Refining a nanobody against the UPF0235 protein BHK69_03685

The target is BHK69_03685, a UPF0235 family protein from Alphaproteobacteria. Its site combines a nonpolar helix face, rich in alanine and leucine, with nearby strands bearing a tryptophan and several glutamates. None of these binders has been made or tested, and all structures and binding effects are computed.

Target sequence: MPAWRESPDGLLLSVRLTPRGGRDGLDGVETLADGREVLKVRVRASPSDGEANAALVALLAKLLGLPRSRVTLVAGASARSKTVLLEGDSATLLARLAAFLAAG

Starting nanobody: QVQLVESGGGLVQAGGSLRLSCAASERLFRIYDMGWFRQAPGKEREFVAAISLVGGKTDYADSVKGRFTISRDNNKNTISLQMNSLKPEDTAVYYCAAIPVLSTLRREERYEHWGQGTQVTVSS

Structure prediction before any mutation:
Amino acid sequence: MPAWRESPDGLLLSVRLTPRGGRDGLDGVETLADGREVLKVRVRASPSDGEANAALVALLAKLLGLPRSRVTLVAGASARSKTVLLEGDSATLLARLAAFLAAG
Amino acid sequence: QVQLVESGGGLVQAGGSLRLSCAASERLFRIYDMGWFRQAPGKEREFVAAISLVGGKTDYADSVKGRFTISRDNNKNTISLQMNSLKPEDTAVYYCAAIPVLSTLRREERYEHWGQGTQVTVSS
Repeated sequence: MPAWRESPDGLLLSVRLTPRGGRDGLDGVETLADGREVLKVRVRASPSDGEANAALVALLAKLLGLPRSRVTLVAGASARSKTVLLEGDSATLLARLAAFLAAG
Repeated sequence: QVQLVESGGGLVQAGGSLRLSCAASERLFRIYDMGWFRQAPGKEREFVAAISLVGGKTDYADSVKGRFTISRDNNKNTISLQMNSLKPEDTAVYYCAAIPVLSTLRREERYEHWGQGTQVTVSS
């Protein structure tokens, strides 16, 4: 299962969040033990769920050129593995994510 | 409907060249990376080459590196595999395949769409 899927409202991302990562960024895609893929994300924010989640939303909004209101944490608020909804054209969002990972 | 159609296979003498092509739908070309695999008689299918949607990053199996070149034409929604300095060991059915972007390009099990294959035969 890929790290993303399309939905009627946009793009759903599966994310593995690492707080206290030194700097904010995308670390590529990881395959979990069950075969699912997740996008690895680092944030500088503390490990507290609220701060880490807010940093994740802010980072994705910034990287993708979306307002914060179009980036919604829809599952996994208390887990490292999270699902994020990105409202917008899925192909455009995917191309931006891929470009970011290719550059980094 | 997502379909992949290979063409360009055939018979060639060792040392010769062939160019394979794979046509795909526009939607596939927007959200998938593309690759080539091959399967020789009696062997498992193996990775040959892949090219990413963004940046055109390429990856090649060691056995073909320097001899094969993968390329992508977004205007025609095709990828191609230029195969030079062909050897009898390159004889196989070659499959075009598509993998969702943001995936590990060598992981065969991640490829979701496959063509029917085209035969390449290299005679000594």

Numbering is sequential along each chain, with no antibody scheme applied. Every swap is in the binder, and each mutant is compared with the parent sequence, the best design up to that point.

Binder L102, in CDR3, rests against target W4, L97 and A98. Is binding preserved in the L102Y mutant? No, it is predicted to fall sharply, and no reliable pose emerges. Tyrosine is probably too bulky or too polar for this hydrophobic spot.

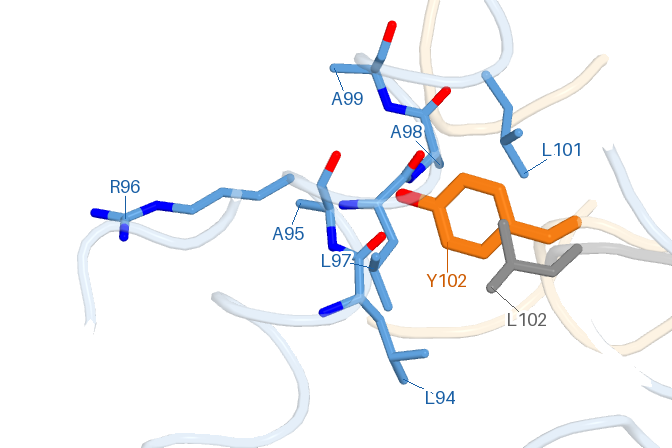
L102Y laid onto the parent's pose near target L97, A98 and L101, with the old side chain gray, the new one orange and target residues blue. The close-ups each come from a single predicted structure, whose polar contacts are dashed; only those that persist from model to model count as bonds in the text.

In CDR1, binder R30 forms a salt bridge with target D89 and touches A91, while binder I31 contacts target W4, A91 and L94. Would R30K/I31A be preferred over the parent sequence? No, the parent is predicted to bind far better, and the mutant's placement is uncertain. Lysine keeps the charge but alanine gives up nonpolar surface, a plausible cost that this pair cannot isolate.

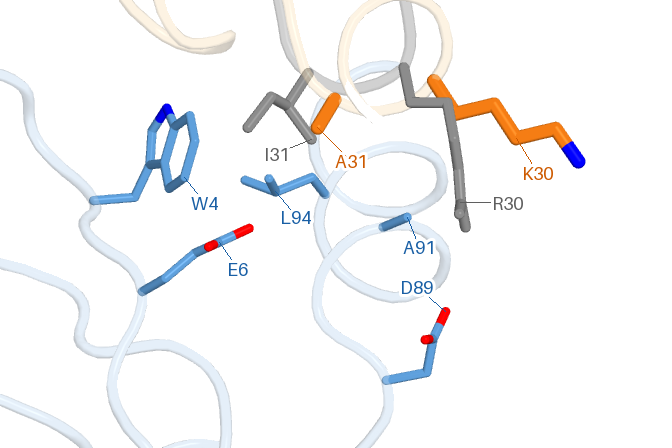
R30K/I31A with target W4, D89, A91 and L94.

In CDR3, binder V101 hydrogen-bonds through its backbone to target W4 and lies against W4 and L94. Binder R110 pairs with target E37 and hydrogen-bonds to the G35 backbone. Suppose V101P/R110L were introduced: what would happen to binding? It would probably weaken, with no dependable pose. Proline lacks a backbone NH and leucine cannot form a salt bridge, so either could be responsible.

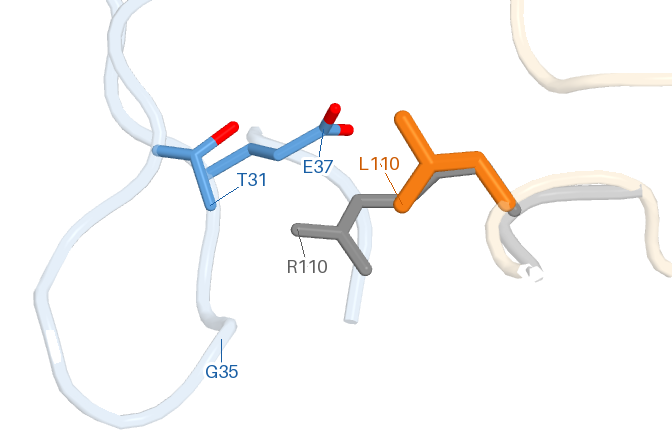
R110L laid onto the parent's pose beside target T31, G35 and E37.

Is binding preserved when L102V shortens the side chain facing target W4, L97 and A98? No, predicted binding is reduced and the pose is unclear. Valine is also hydrophobic, so leucine's reach and shape seem to matter.

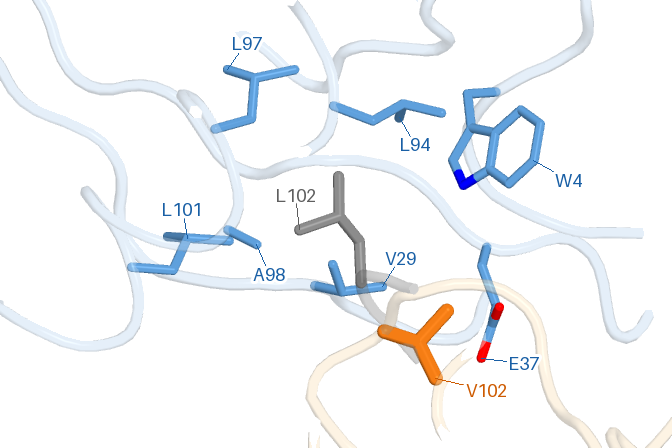
L102V on the parent's pose near target W4, L97 and A98.

V101L/L102Y enlarges two binder neighbors that both touch target W4. Would it be preferred? No, the parent is expected to bind much better, and the mutant finds no convincing position. L102Y alone is already very costly, so we learn little about V101L.

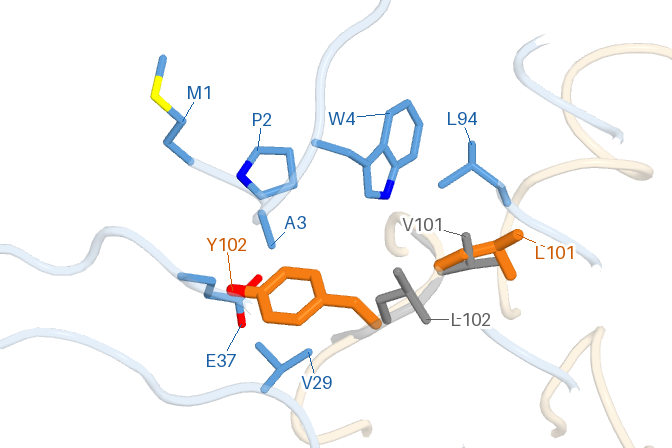
V101L/L102Y overlaid on the parent's pose by target A3, W4 and L94.

Binder R30 pairs with target D89, whereas binder R107, in CDR3, only grazes target T31. What would R30K/R107K do to binding? It would likely improve greatly, and this mutant becomes the parent sequence. K30 loses the salt bridge and just brushes target A91, and K107 has no lasting contact, so the contacts do not explain the gain. The salt bridge does appear dispensable, which points toward I31A as the earlier problem.

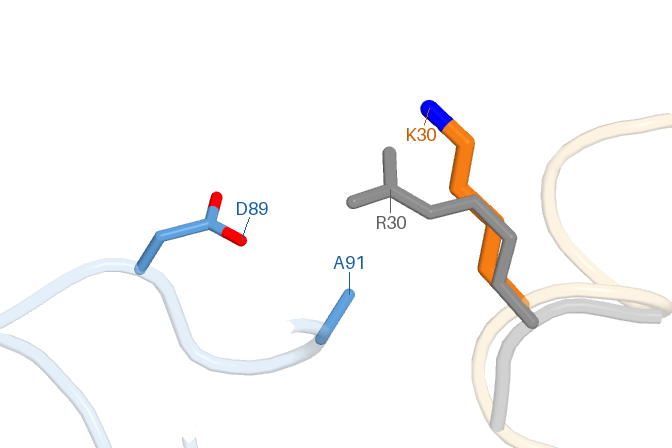
R30K beside target D89 and A91.

Binder S103 hydrogen-bonds to target E37, next to binder L102 on the helix. Is binding preserved in L102V/S103A? No, the prediction is a steep drop without a trustworthy pose. Losing the serine hydroxyl may add to the cost of shortening the leucine.

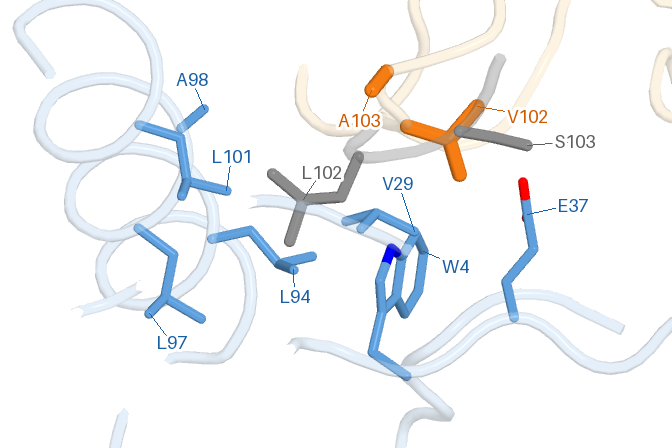
L102V/S103A on the parent's pose with target W4, E37, L97 and A98.

Binder S103 and R110 both engage target E37, by a hydrogen bond and a salt bridge respectively. Would S103Y/R110Y be preferred? Yes, it is predicted to bind better, and both swaps carry forward. Y103 keeps a hydrogen bond to E37, adds one to the target A3 backbone, and packs against A3, V29 and E37. Y110 hydrogen-bonds to target T31 and leans on E37. Rings that both cover surface and hydrogen-bond seem to outweigh the losses, which include the salt bridge, binder P100's contact with target P2 and binder T104's backbone bond to E37.

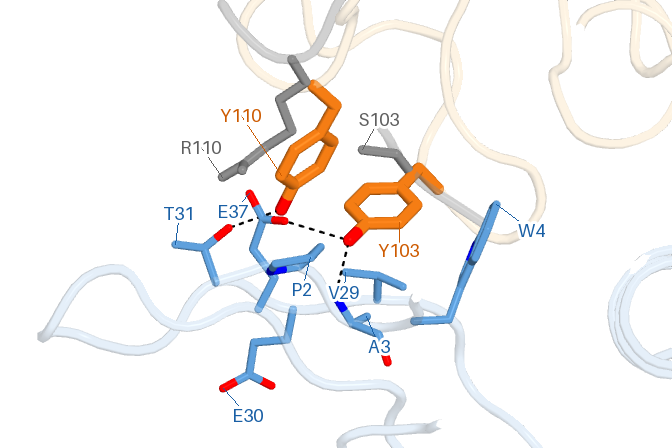
S103Y/R110Y among target A3, V29, T31 and E37.

Suppose L102Y/Y103M replaced both the binder's helix-facing leucine and the tyrosine spanning target A3, V29 and E37. What would happen? Binding would probably weaken severely, and no firm pose is found. Methionine has no hydroxyl, but L102Y could account for the result by itself.

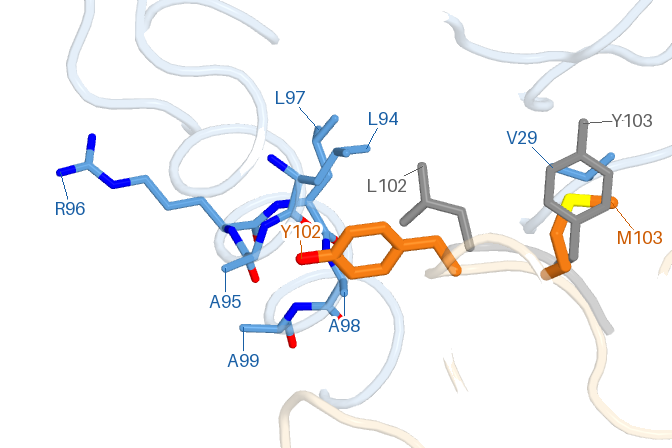
L102Y/Y103M laid onto the parent's pose near target V29, L97 and A98.

Y103S/Y110S removes the two binder rings flanking target E37. Is binding preserved? No, it is reduced in the prediction. S103 still hydrogen-bonds to E37, but S110 makes no consistent contact. Binder P100 regains target P2 and binder T104 bonds to E37 again, apparently too little to replace the rings' packing.

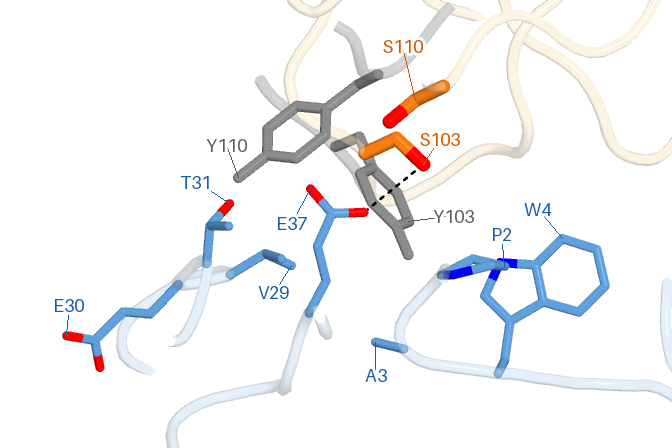
Y103S/Y110S with target A3, V29, T31 and E37.

Would Y103E, changing only the binder residue that hydrogen-bonds to target A3 and E37, be preferred? No, the parent's predicted binding is far stronger, and the mutant's pose is unresolved. A carboxylate here would plausibly repel E37 and cover less nonpolar surface.

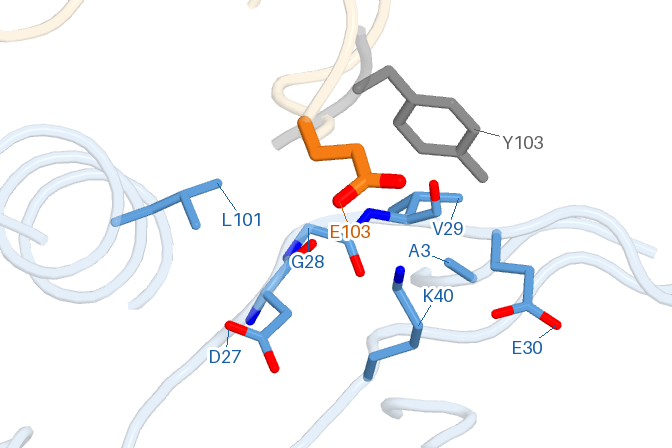
Y103E on the parent's pose near target A3, V29 and E30.

Binder P100, in CDR3, sits against target W4. What would P100V do? Binding would probably be much weaker, with no reliable placement. Valine is similar in size, so proline's ring may matter for shaping the loop or fitting the tryptophan.

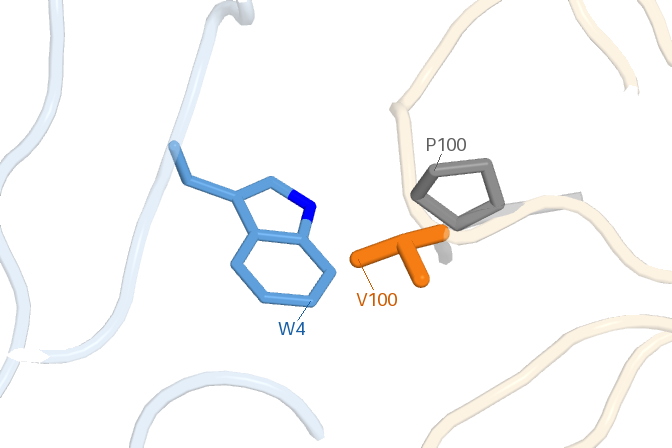
P100V overlaid on the parent's pose beside target W4.

Is binding preserved if Y103H puts a different aromatic ring against target A3, V29 and E37? No, computed binding drops heavily and the pose is in doubt. Histidine is shorter and may be unable to reproduce tyrosine's hydrogen bonds and packing.

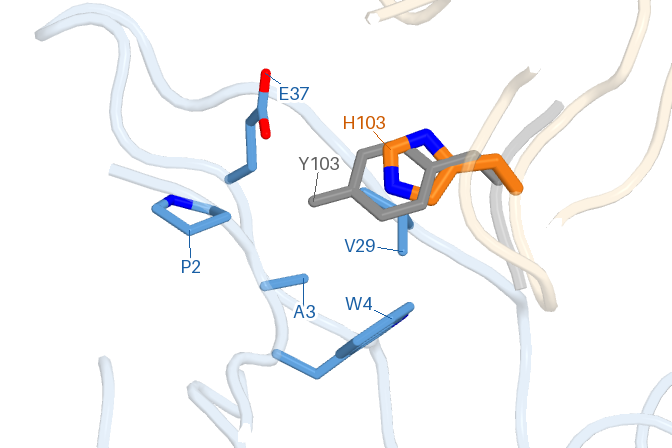
Y103H on the parent's pose with target A3, V29 and E37.

Would L102R, at the binder leucine beside target L97 and A98, be preferred? No, the parent is predicted to be far better, and the mutant has no settled pose. Burying a long, charged side chain among nonpolar residues is likely costly.

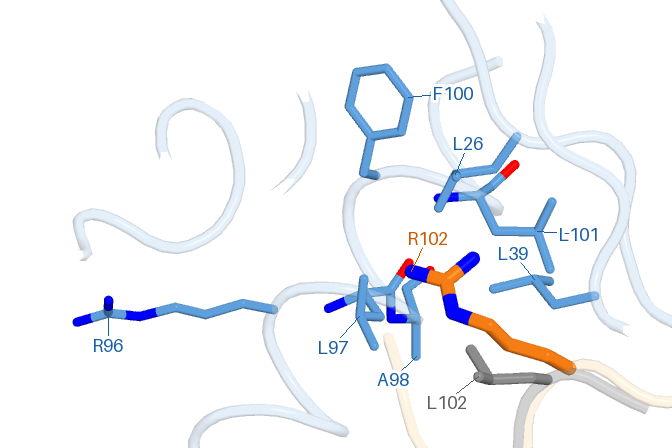
L102R laid onto the parent's pose near target L39, L97 and L101.

Suppose P100L/Y110R replaced the binder's proline on target W4 and its tyrosine on target T31 and E37. What would happen? Binding would probably decline steeply, leaving no dependable pose. Earlier parents tolerate R110 and P100V is costly alone, so the lost proline is the likelier cause.

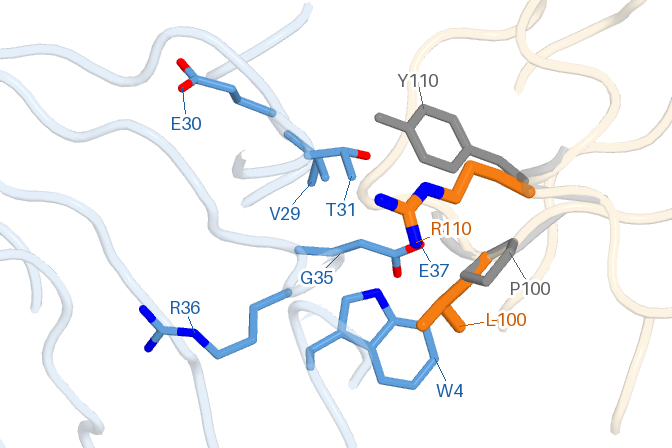
P100L/Y110R on the parent's pose by target W4, T31 and E37.

Binder T104, in CDR3, now makes only glancing contact with target V29. Is binding preserved in T104N? It is predicted to be preserved and improved, making this the new parent sequence. N104 has no persistent target contact, so the reason is unclear, though an effect on loop shape is possible.

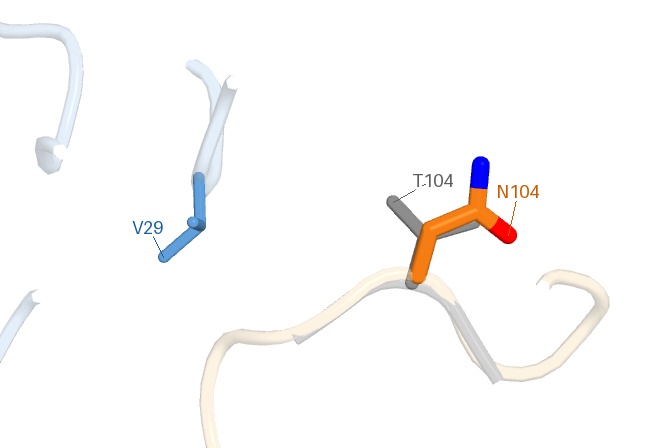
T104N beside target V29.

Binder V54, in CDR2, covers target A95, A98 and A99, while binder Y110 meets target T31 and E37. Would V54G/Y110I be preferred? No, the parent is expected to bind far better, and the mutant cannot be placed with confidence. Glycine would uncover the alanine patch and isoleucine cannot hydrogen-bond through its side chain, but their effects are not separated.

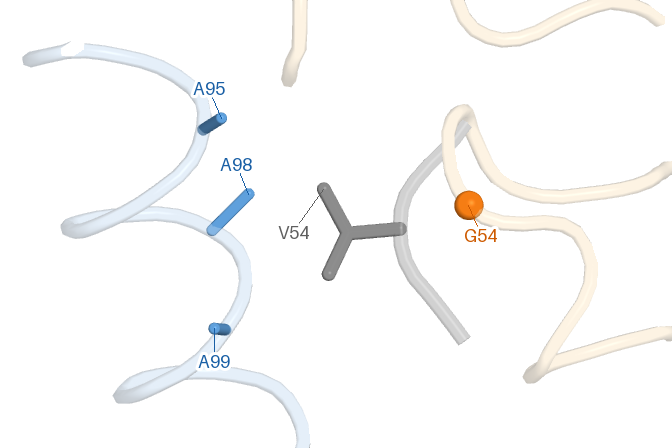
V54G overlaid on the parent's pose against target A95, A98 and A99.

The best design overall carries R30K/S103Y/T104N/R107K/R110Y. It has a confidently modelled interface and is predicted to bind far better than the starting nanobody.

Final sequence: QVQLVESGGGLVQAGGSLRLSCAASERLFKIYDMGWFRQAPGKEREFVAAISLVGGKTDYADSVKGRFTISRDNNKNTISLQMNSLKPEDTAVYYCAAIPVLYNLRKEEYYEHWGQGTQVTVSS

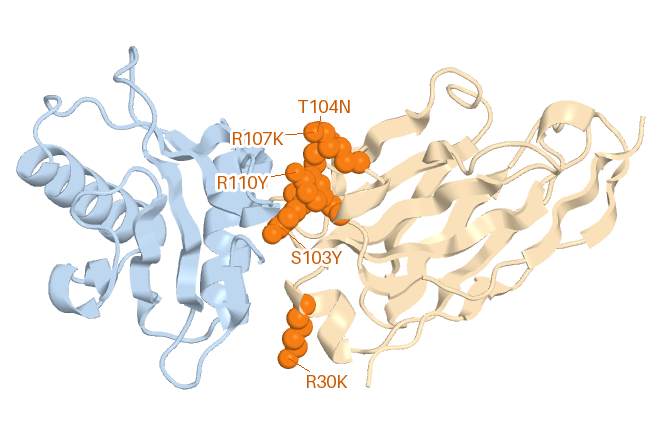
The final complex, with the target pale blue, the binder pale orange and side chains that differ from the start as orange spheres.

For this target, the predictions favor a closely fitted nonpolar core. Binder L102 finishes against target L39, L97, A98 and L101, with a backbone hydrogen bond to V29, while binder P100 and V101 hold target W4. Binder I31 and V54 cover the helix, though they and V101 are changed only in combination.

At the polar edge around target E37, the predictions favor tyrosines at binder positions 103 and 110, combining packing with hydrogen bonds. Binder R27 keeps its salt bridge to target E6, untested here, but those to D89 and E37 appear expendable. K30, N104 and K107 accompany predicted gains with little direct contact. The swaps to avoid, by these predictions, are tyrosine, valine or arginine at binder 102, glutamate or histidine at 103, and loss of the proline at 100.